The target is a CheW-like domain-containing protein.

Target sequence: MDQQELQHLITVSTGFIDAYIIECHQQVPMLLPQNIVLSAMDVKNGIKHIEWHDVKLPVYSIHNEIDSRAVALVIESEDISQRFALMCKSMPVSVRLRISEVVDENEDIQESLKHPTVFKYVRMDNQRYHVPNLQYIQDSLHL

Starting binder: MRRRKALAFLALQTPAYRLRRLEGLPLTPEQEEQVIDAYARQLAESFGEDIDGEILDHFRRYKDERVRRLADRLEEYLRRR

The two are predicted to dock like this:
């Protein structure tokens, strides 16, 4: 591989993470790195599986399935067989997380918000978000 | 007091998955090591105070050996002062 291509592979943002903010039912919004989202698909709400590149992926829903349409995000995994779709209410909002502006949430968390799908809570601009435990979601889907 | 462990964990997700995606690319073994080393160095520089054994252990459980090598290399950088 030539040096320009190699340098492009090596370059990692040192001051920020490009992420999605994803609204959740009865939970603070989720932060998810954009780089692990392989695709976004407009789908019928409530489906249990989607097809993506001839592979059937299980769906994990994080919203209260009220609307007839939803957005499925195809999520990368450590193993191709563990890929899944995250069902979201709408297209997620893009955000650039500056590492100097995002901190762990140090205040008491309401018991109603505590859930095994949450790795940790964070605060940004006086608003609370969560970083998901993707392994727990995969386990829930039997992957 | 500023703690960024959750952000550090999120930040490691991208290079961990990028390393898995190196399969099939025309990289020499030396270039592959350069990529792993660069990711580890950059993470240590940006999040060194926030990366602990829990995070390292998480990435050591990945099936992909390159991700485990990233965690090992990262730990080496974290031990240096």
């Amino acid at each position: 591989m030539d040096q320009q291509e190699l340098q492009h592979l090596i370059t990692v943002s040192t001051g920020f993470i490009d992420a999605y903010i994803i609204e959740c039912h009865q939970q603070v919004p989720m932060l998810l790195p954009q780089n692990i989202v392989l695709s976004a698909m407009d789908v019928k709400n409530g489906i249990k599986h989607i097809e993506w590149h001839d592979v059937k992926l299980p769906v994990y829903s994080i919203h209260n399935e009220i609307d007839s349409r939803a957005v499925a995000l195809v999520i990368e995994s450590e193993d191709i067989s563990q890929r899944f779709a995250l069902m979201c209410k709408s297209m997620p909002v893009s955000v650039r997380l500056r590492i100097s502006e995002v901190v762990d949430e140090n205040e008491d968390i309401q018991e109603s918000l505590k859930h095994p799908t949450v790795f940790k809570y964070v605060r940004m601009d006086n608003q609370r978000y969560h970083v998901p435990n993707l392994q727990y979601i995969q386990d829930s889907l039997h992957l | 007091m500023r703690r960024r462990k959750a952000l550090a964990f999120l930040a490691l997700q991208t290079p961990a998955y990028r390393l898995r995606r190196l399969e099939g690319l025309p990289l020499t073994p030396e270039q592959e090591e350069q990529v792993i080393d660069a990711y580890a160095r950059q993470l240590a520089e940006s999040f060194g105070e926030d990366i602990d054994g829990e995070i390292l252990d998480h990435f050591r459980r990945y099936k992909d050996e390159r991700v485990r090598r990233l965690a090992d290399r990262l730990e080496e950088y974290l031990r240096r002062r």

All structures and binding outcomes here are computed predictions, and none has been measured in an experiment.

The short version for round 1, Q13P/Y39H/K63N: likely no real change in binding. Pro13 settles against target Ile36, which Gln13 only grazed. His39 keeps target Val12 but loses the tyrosine's contact with Ile10 and hydrogen bond to the Leu9 backbone. Asn63, being uncharged, gives up the salt bridge to target Asp79. Gains and losses may cancel, and the starting design remains the incumbent.

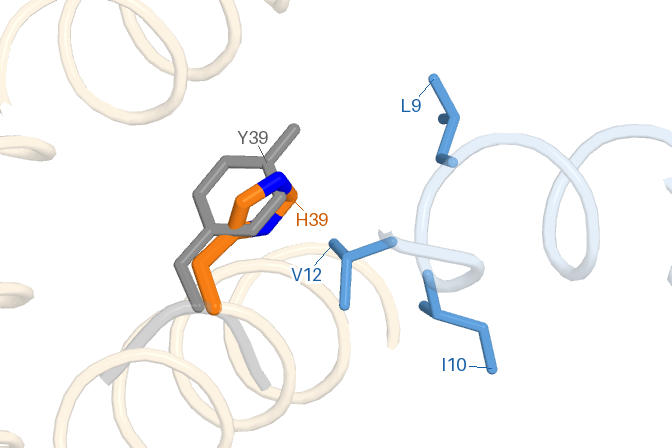
Y39H beside target Leu9, Ile10 and Val12, with the old side chain gray, the new one orange and target residues blue. The close-ups each come from a single predicted structure, whose polar contacts are dashed; the text counts only contacts that most of the models share.

With F47V/H58L in round 2, the binder is expected to bind less tightly. Val47, in the second helix, still reaches target Ile99, while position 58, in the third, trades target Gln135 for Phe119. Binder Leu7 loses target Leu97. Valine may cover this hydrophobic patch less well than phenylalanine, though neither change is tested alone.

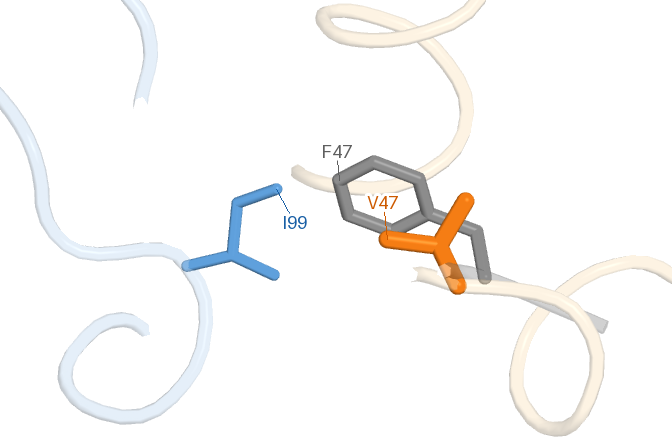
F47V beside target Ile99.

When A6L/Y17W/Q31F is applied in round 3, predicted binding weakens sharply. No reliable bound arrangement emerges, so only the old contacts offer clues. Ala6 lay against target Lys120 and Val131, Tyr17 against target Ile36, Glu76 and Ser77, and Gln31 hydrogen-bonded to the backbone of target Met1. Larger side chains could crowd these sites, and phenylalanine cannot supply that bond.

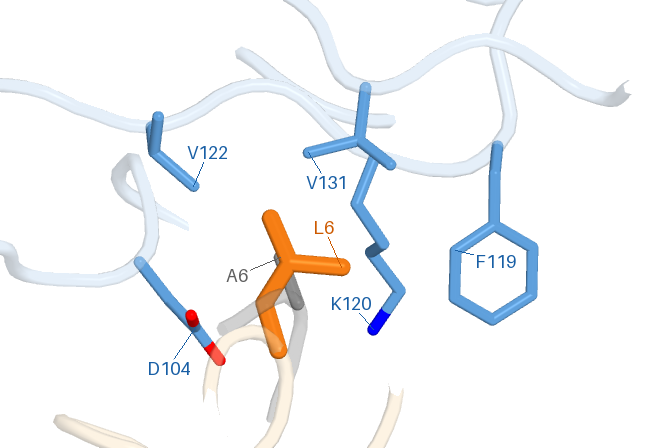
A6L among target Asp104, Phe119, Lys120, Val122 and Val131.

If you make Y17H/R20I, as round 4 does, predicted binding stays about level. Both sit in the first helix, where the histidine ring keeps the tyrosine's partners, target Ile36, Glu76 and Ser77. Ile20 retains only target Glu78, giving up a salt bridge to Glu76 but also ending a close approach to the like-charged Arg83. The incumbent stays.

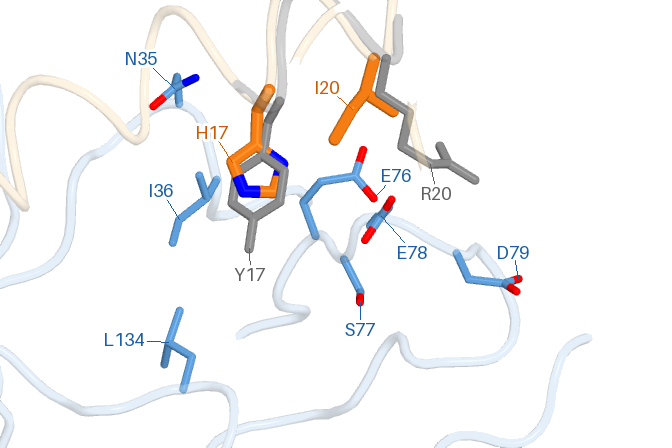
Y17H and R20I near target Ile36, Glu76, Ser77, Glu78 and Asp79.

For round 5, A6F/Q13W, the short version is likely worse binding. Trp13 rests against target Ile36 and Leu134, and Phe6 reaches target Val102 and Val122. However, binder residues 3, 5 and 6 all lose their backbone hydrogen bonds to target Asp104. Bulk at position 6 plausibly pries the binder's N-terminal end away.

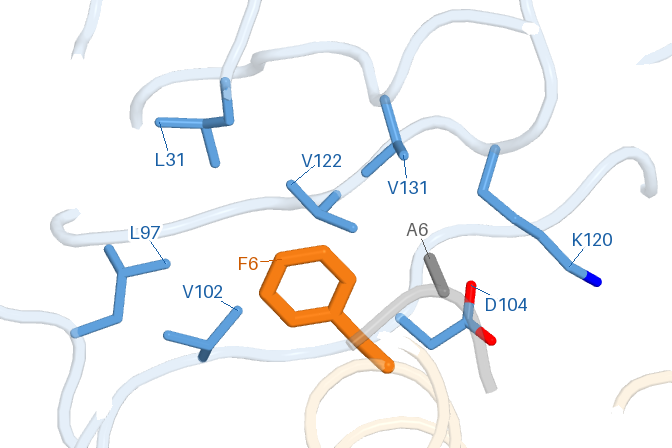
A6F among target Val102, Asp104, Lys120, Val122 and Val131.

With R4K/R20I in round 6, the binder is expected to bind much more tightly. Arg4, just before the first helix, hardly met the target, whereas Lys4 hydrogen-bonds to the backbone of target Ile99 and lies against Ile99 and Val103. Ile20 again keeps only target Glu78, and binder Arg21 adds a hydrogen bond to the backbone of target Ser77. Since R20I brought no gain alongside Y17H, Lys4 is the likelier contributor, though it is never isolated. Both changes carry forward in the new incumbent.

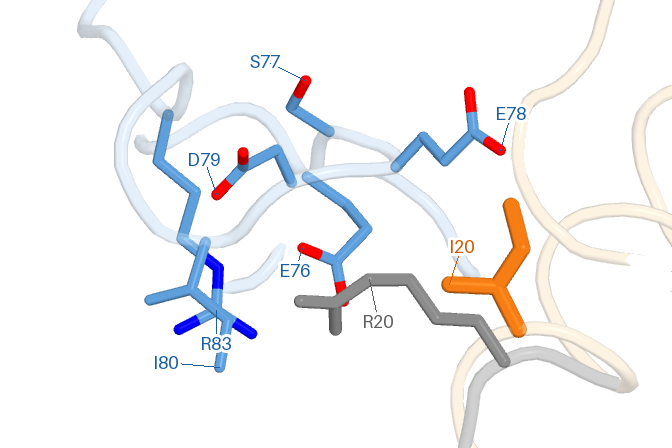
R20I near target Glu76, Glu78, Asp79, Ile80 and Arg83.

When round 7 applies K5E/F9L/K63E, the modelled interaction weakens greatly, and the binder finds no dependable placement. Glu5 might have been expected to suit nearby target Lys120. But Leu9 removes the ring that lay across target Phe119 and Val131, and Glu63 puts a negative charge where lysine met target Glu78. Either could outweigh any benefit.

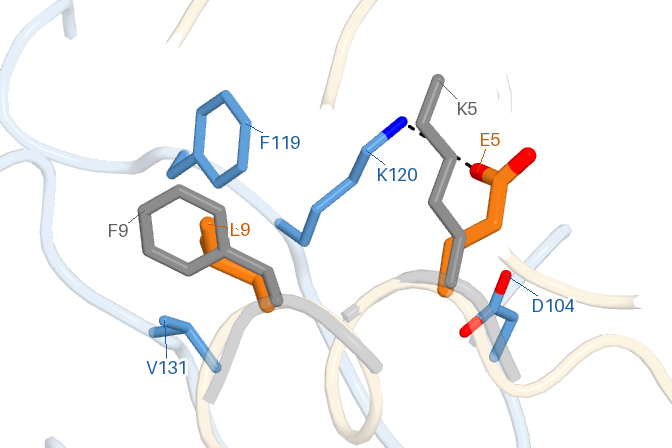
K5E and F9L beside target Asp104, Phe119, Lys120 and Val131.

Make R2N/V35K, as in round 8, and predicted binding drops steeply. Asn2 picks up target Val103, but Lys35 abandons target Leu9 and Ile10, which the valine covered, and only brushes Glu5. The binder moves on the target, and its Lys4 loses the hydrogen bond to target Ile99. A charged side chain probably suits this greasy face of the target's N-terminal helix poorly.

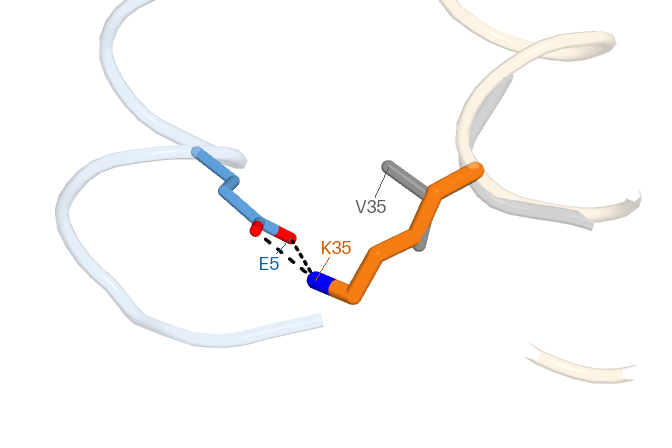
V35K near target Glu5, with the earlier binder superimposed on the new pose.

Round 9, A6G/T14R, in short: likely better binding. Gly6 gives up contact with target Lys120 but keeps the backbone hydrogen bond to Asp104. Arg14 preserves the backbone bond to target Asn35 and also nestles against that residue. Binder Leu10 gains target Leu31 and Leu97, suggesting that the first helix seats more snugly, though the credit cannot be divided. This becomes the incumbent.

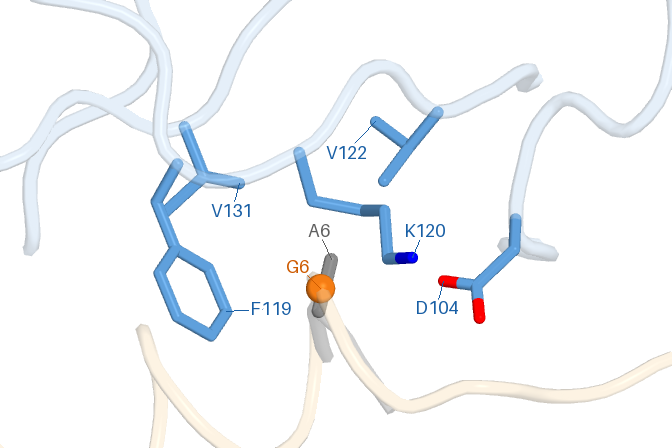
A6G among target Asp104, Phe119, Lys120, Val122 and Val131.

With Y17T/D37S in round 10, the binder is expected to bind far less tightly. Thr17 keeps target Glu76 but loses Ile36 and Ser77, and binder Asp64 loses its backbone hydrogen bond to target Glu78. Position 37 has no lasting contact before or after. The lost ring may matter here, but an indirect effect of Ser37 is also possible.

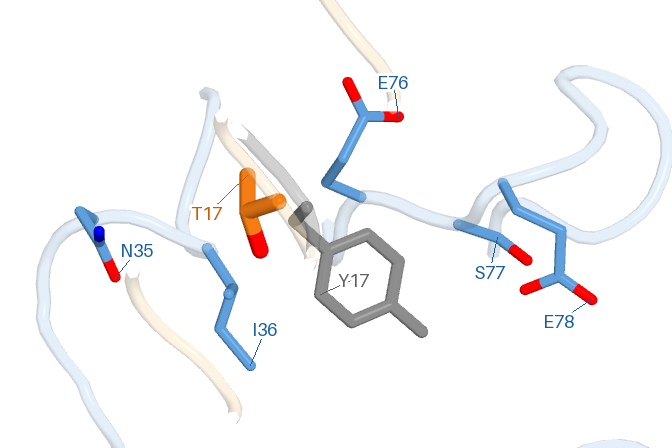
Y17T near target Asn35, Ile36, Glu76, Ser77 and Glu78.

When Y17R/V35W is applied in round 11, binding should weaken markedly, according to the prediction. Arg17 keeps the tyrosine's partners and adds hydrogen bonds to target Gln138 and the Glu76 backbone. Trp35 adds target Leu6 to Leu9 and Ile10. Elsewhere, binder Leu7 and Leu10 both lose target Leu97, and binder Lys4 loses its bond to target Ile99. The local gains may come at the cost of seating the first helix.

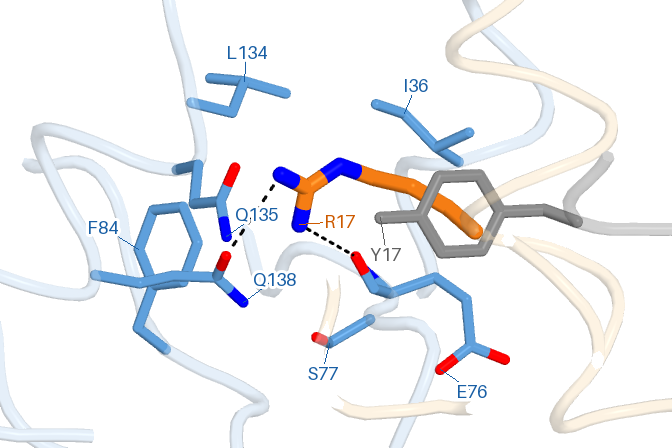
Y17R near target Ile36, Glu76, Ser77, Leu134 and Gln138.

If you make Y17L/D64Q, as in round 12, computed binding falls a long way. Leu17 trades target Ile36 for Glu78, putting a nonpolar side chain among polar loop residues. Gln64, in a binder loop, loses the backbone hydrogen bond to target Glu78. The binder repositions, and its Arg3 and Lys4 lose their bonds to target Asp104 and Ile99, respectively, which may account for the drop.

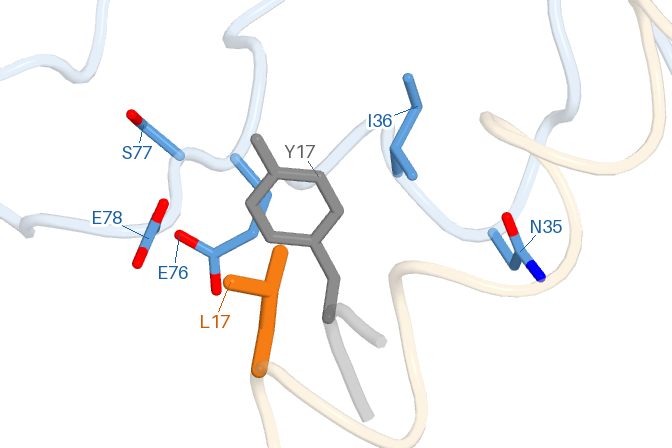
Y17L near target Asn35, Ile36, Glu76, Ser77 and Glu78.

The short version for round 13, L10A/E54R: likely much worse binding. Leu10 filled a hydrophobic pocket of target Leu31, Pro33, Leu97 and Val131, and alanine reaches only Pro33. Arg54 keeps target Phe119 but brings positive charge close to Lys120. An emptied pocket and charge repulsion are both plausible causes.

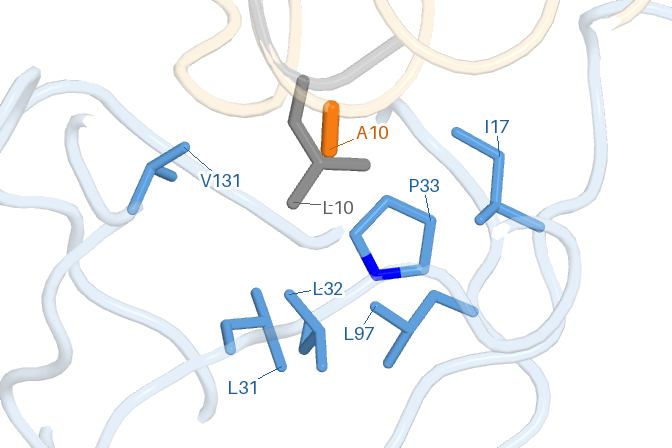
L10A among target Ile17, Leu31, Leu32, Pro33, Leu97 and Val131.

With L7F/I20F/L25M in round 14, the binder is expected to hold on much less tightly. Phe7 reaches target Leu31, Pro33 and Val131, previously partners of binder Leu10, and leaves target Ile99. Phe20 and Met25 let go of target Glu78 and Met1, respectively. The binder sits differently, losing the hydrogen bonds from its Lys4 and Lys5, perhaps because the ring at position 7 is too large.

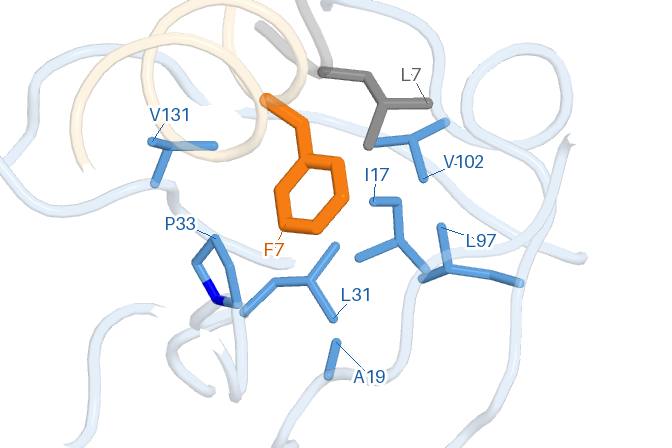
L7F among target Ile17, Leu31, Pro33, Leu97, Val102 and Val131.

When round 15 applies Y17E/A38E/K63S, predicted binding weakens severely. Glu17 loses the tyrosine's partners and only skims target Asn35, while binder Arg21 loses its salt bridge to target Glu76. Glu38 lies against hydrophobic target Ile10, and Ser63 trades target Glu78 for Asp79. Negative charge probably fits poorly beside both the acidic loop and Ile10.

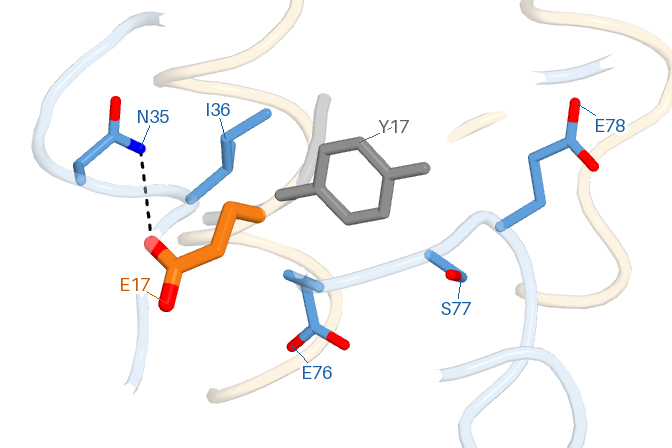
Y17E near target Asn35, Ile36, Glu76, Ser77 and Glu78.

If you make P15F/Y17T/R80E, as in round 16, predicted binding goes up. Phe15 meets target Val12, where proline offered nothing, and Thr17 touches target Asn35 and Glu76. Glu80, like the arginine before it, stays off the interface. Binder Arg14 gains target Ile17 and a hydrogen bond to the backbone of target Phe16. Y17T also appeared in round 10, so its effect seems to depend on the accompanying changes; replacing a mid-helix proline may let this stretch settle differently. All three changes are kept.

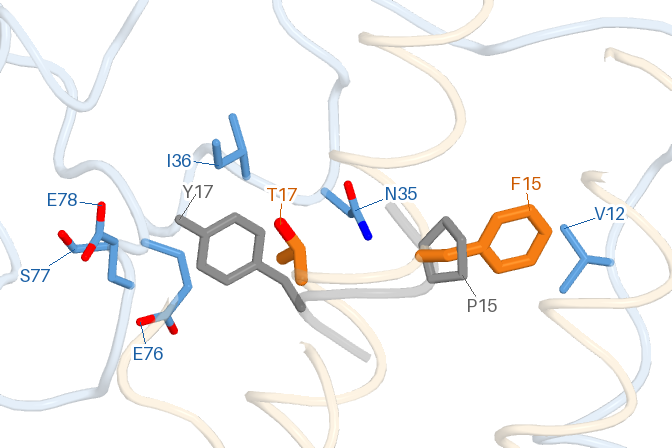
Y17T and P15F near target Val12, Asn35, Ile36 and Glu76.

The round 16 design is the best overall. It carries R4K/A6G/T14R/P15F/Y17T/R20I/R80E and is predicted to bind far better than the start, with a confidently modelled interface.

Final binder: MRRKKGLAFLALQRFATRLIRLEGLPLTPEQEEQVIDAYARQLAESFGEDIDGEILDHFRRYKDERVRRLADRLEEYLRER

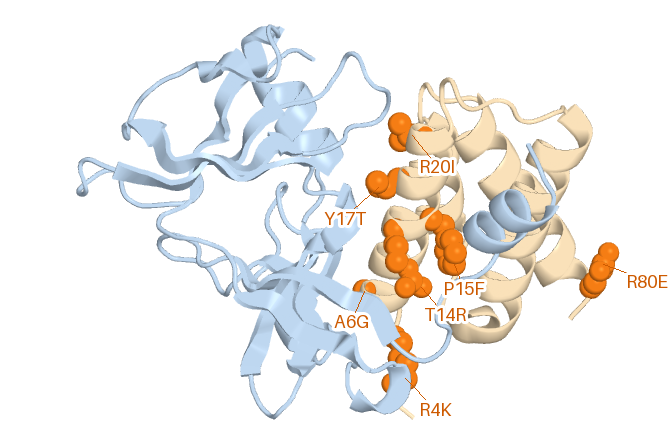
The final complex, with the target pale blue, the binder pale orange and side chains that differ from the start as orange spheres.

The predictions favor a binder whose first helix sits closely on the target's hydrophobic strands. Leucines at binder positions 7 and 10 cover target Ile17, Leu31, Pro33, Leu97 and Val131, and binder Phe9 covers target Phe119. Just ahead of them, the preferred arrangement has a very small residue at position 6, backbone hydrogen bonds to target Asp104, and Lys4 reaching the backbone of target Ile99.

Further along, the best design uses Arg14 against the target's Phe16 backbone, Phe15 against target Val12, and Arg21 paired with target Glu76. Position 17 depends on context, with tyrosine, histidine and threonine each workable in some setting. Designs keeping binder Val35 against target Leu9 and Ile10 fare better than those with lysine or tryptophan there.

Because the changes come in groups, the cautions are inferences. The predictions disfavor bulk at binder positions 6 and 7, smaller side chains at 9, 10 and 47, acidic residues facing target Glu76 to Asp79, and extra local contacts that come at the expense of the binder's N-terminal hydrogen bonds.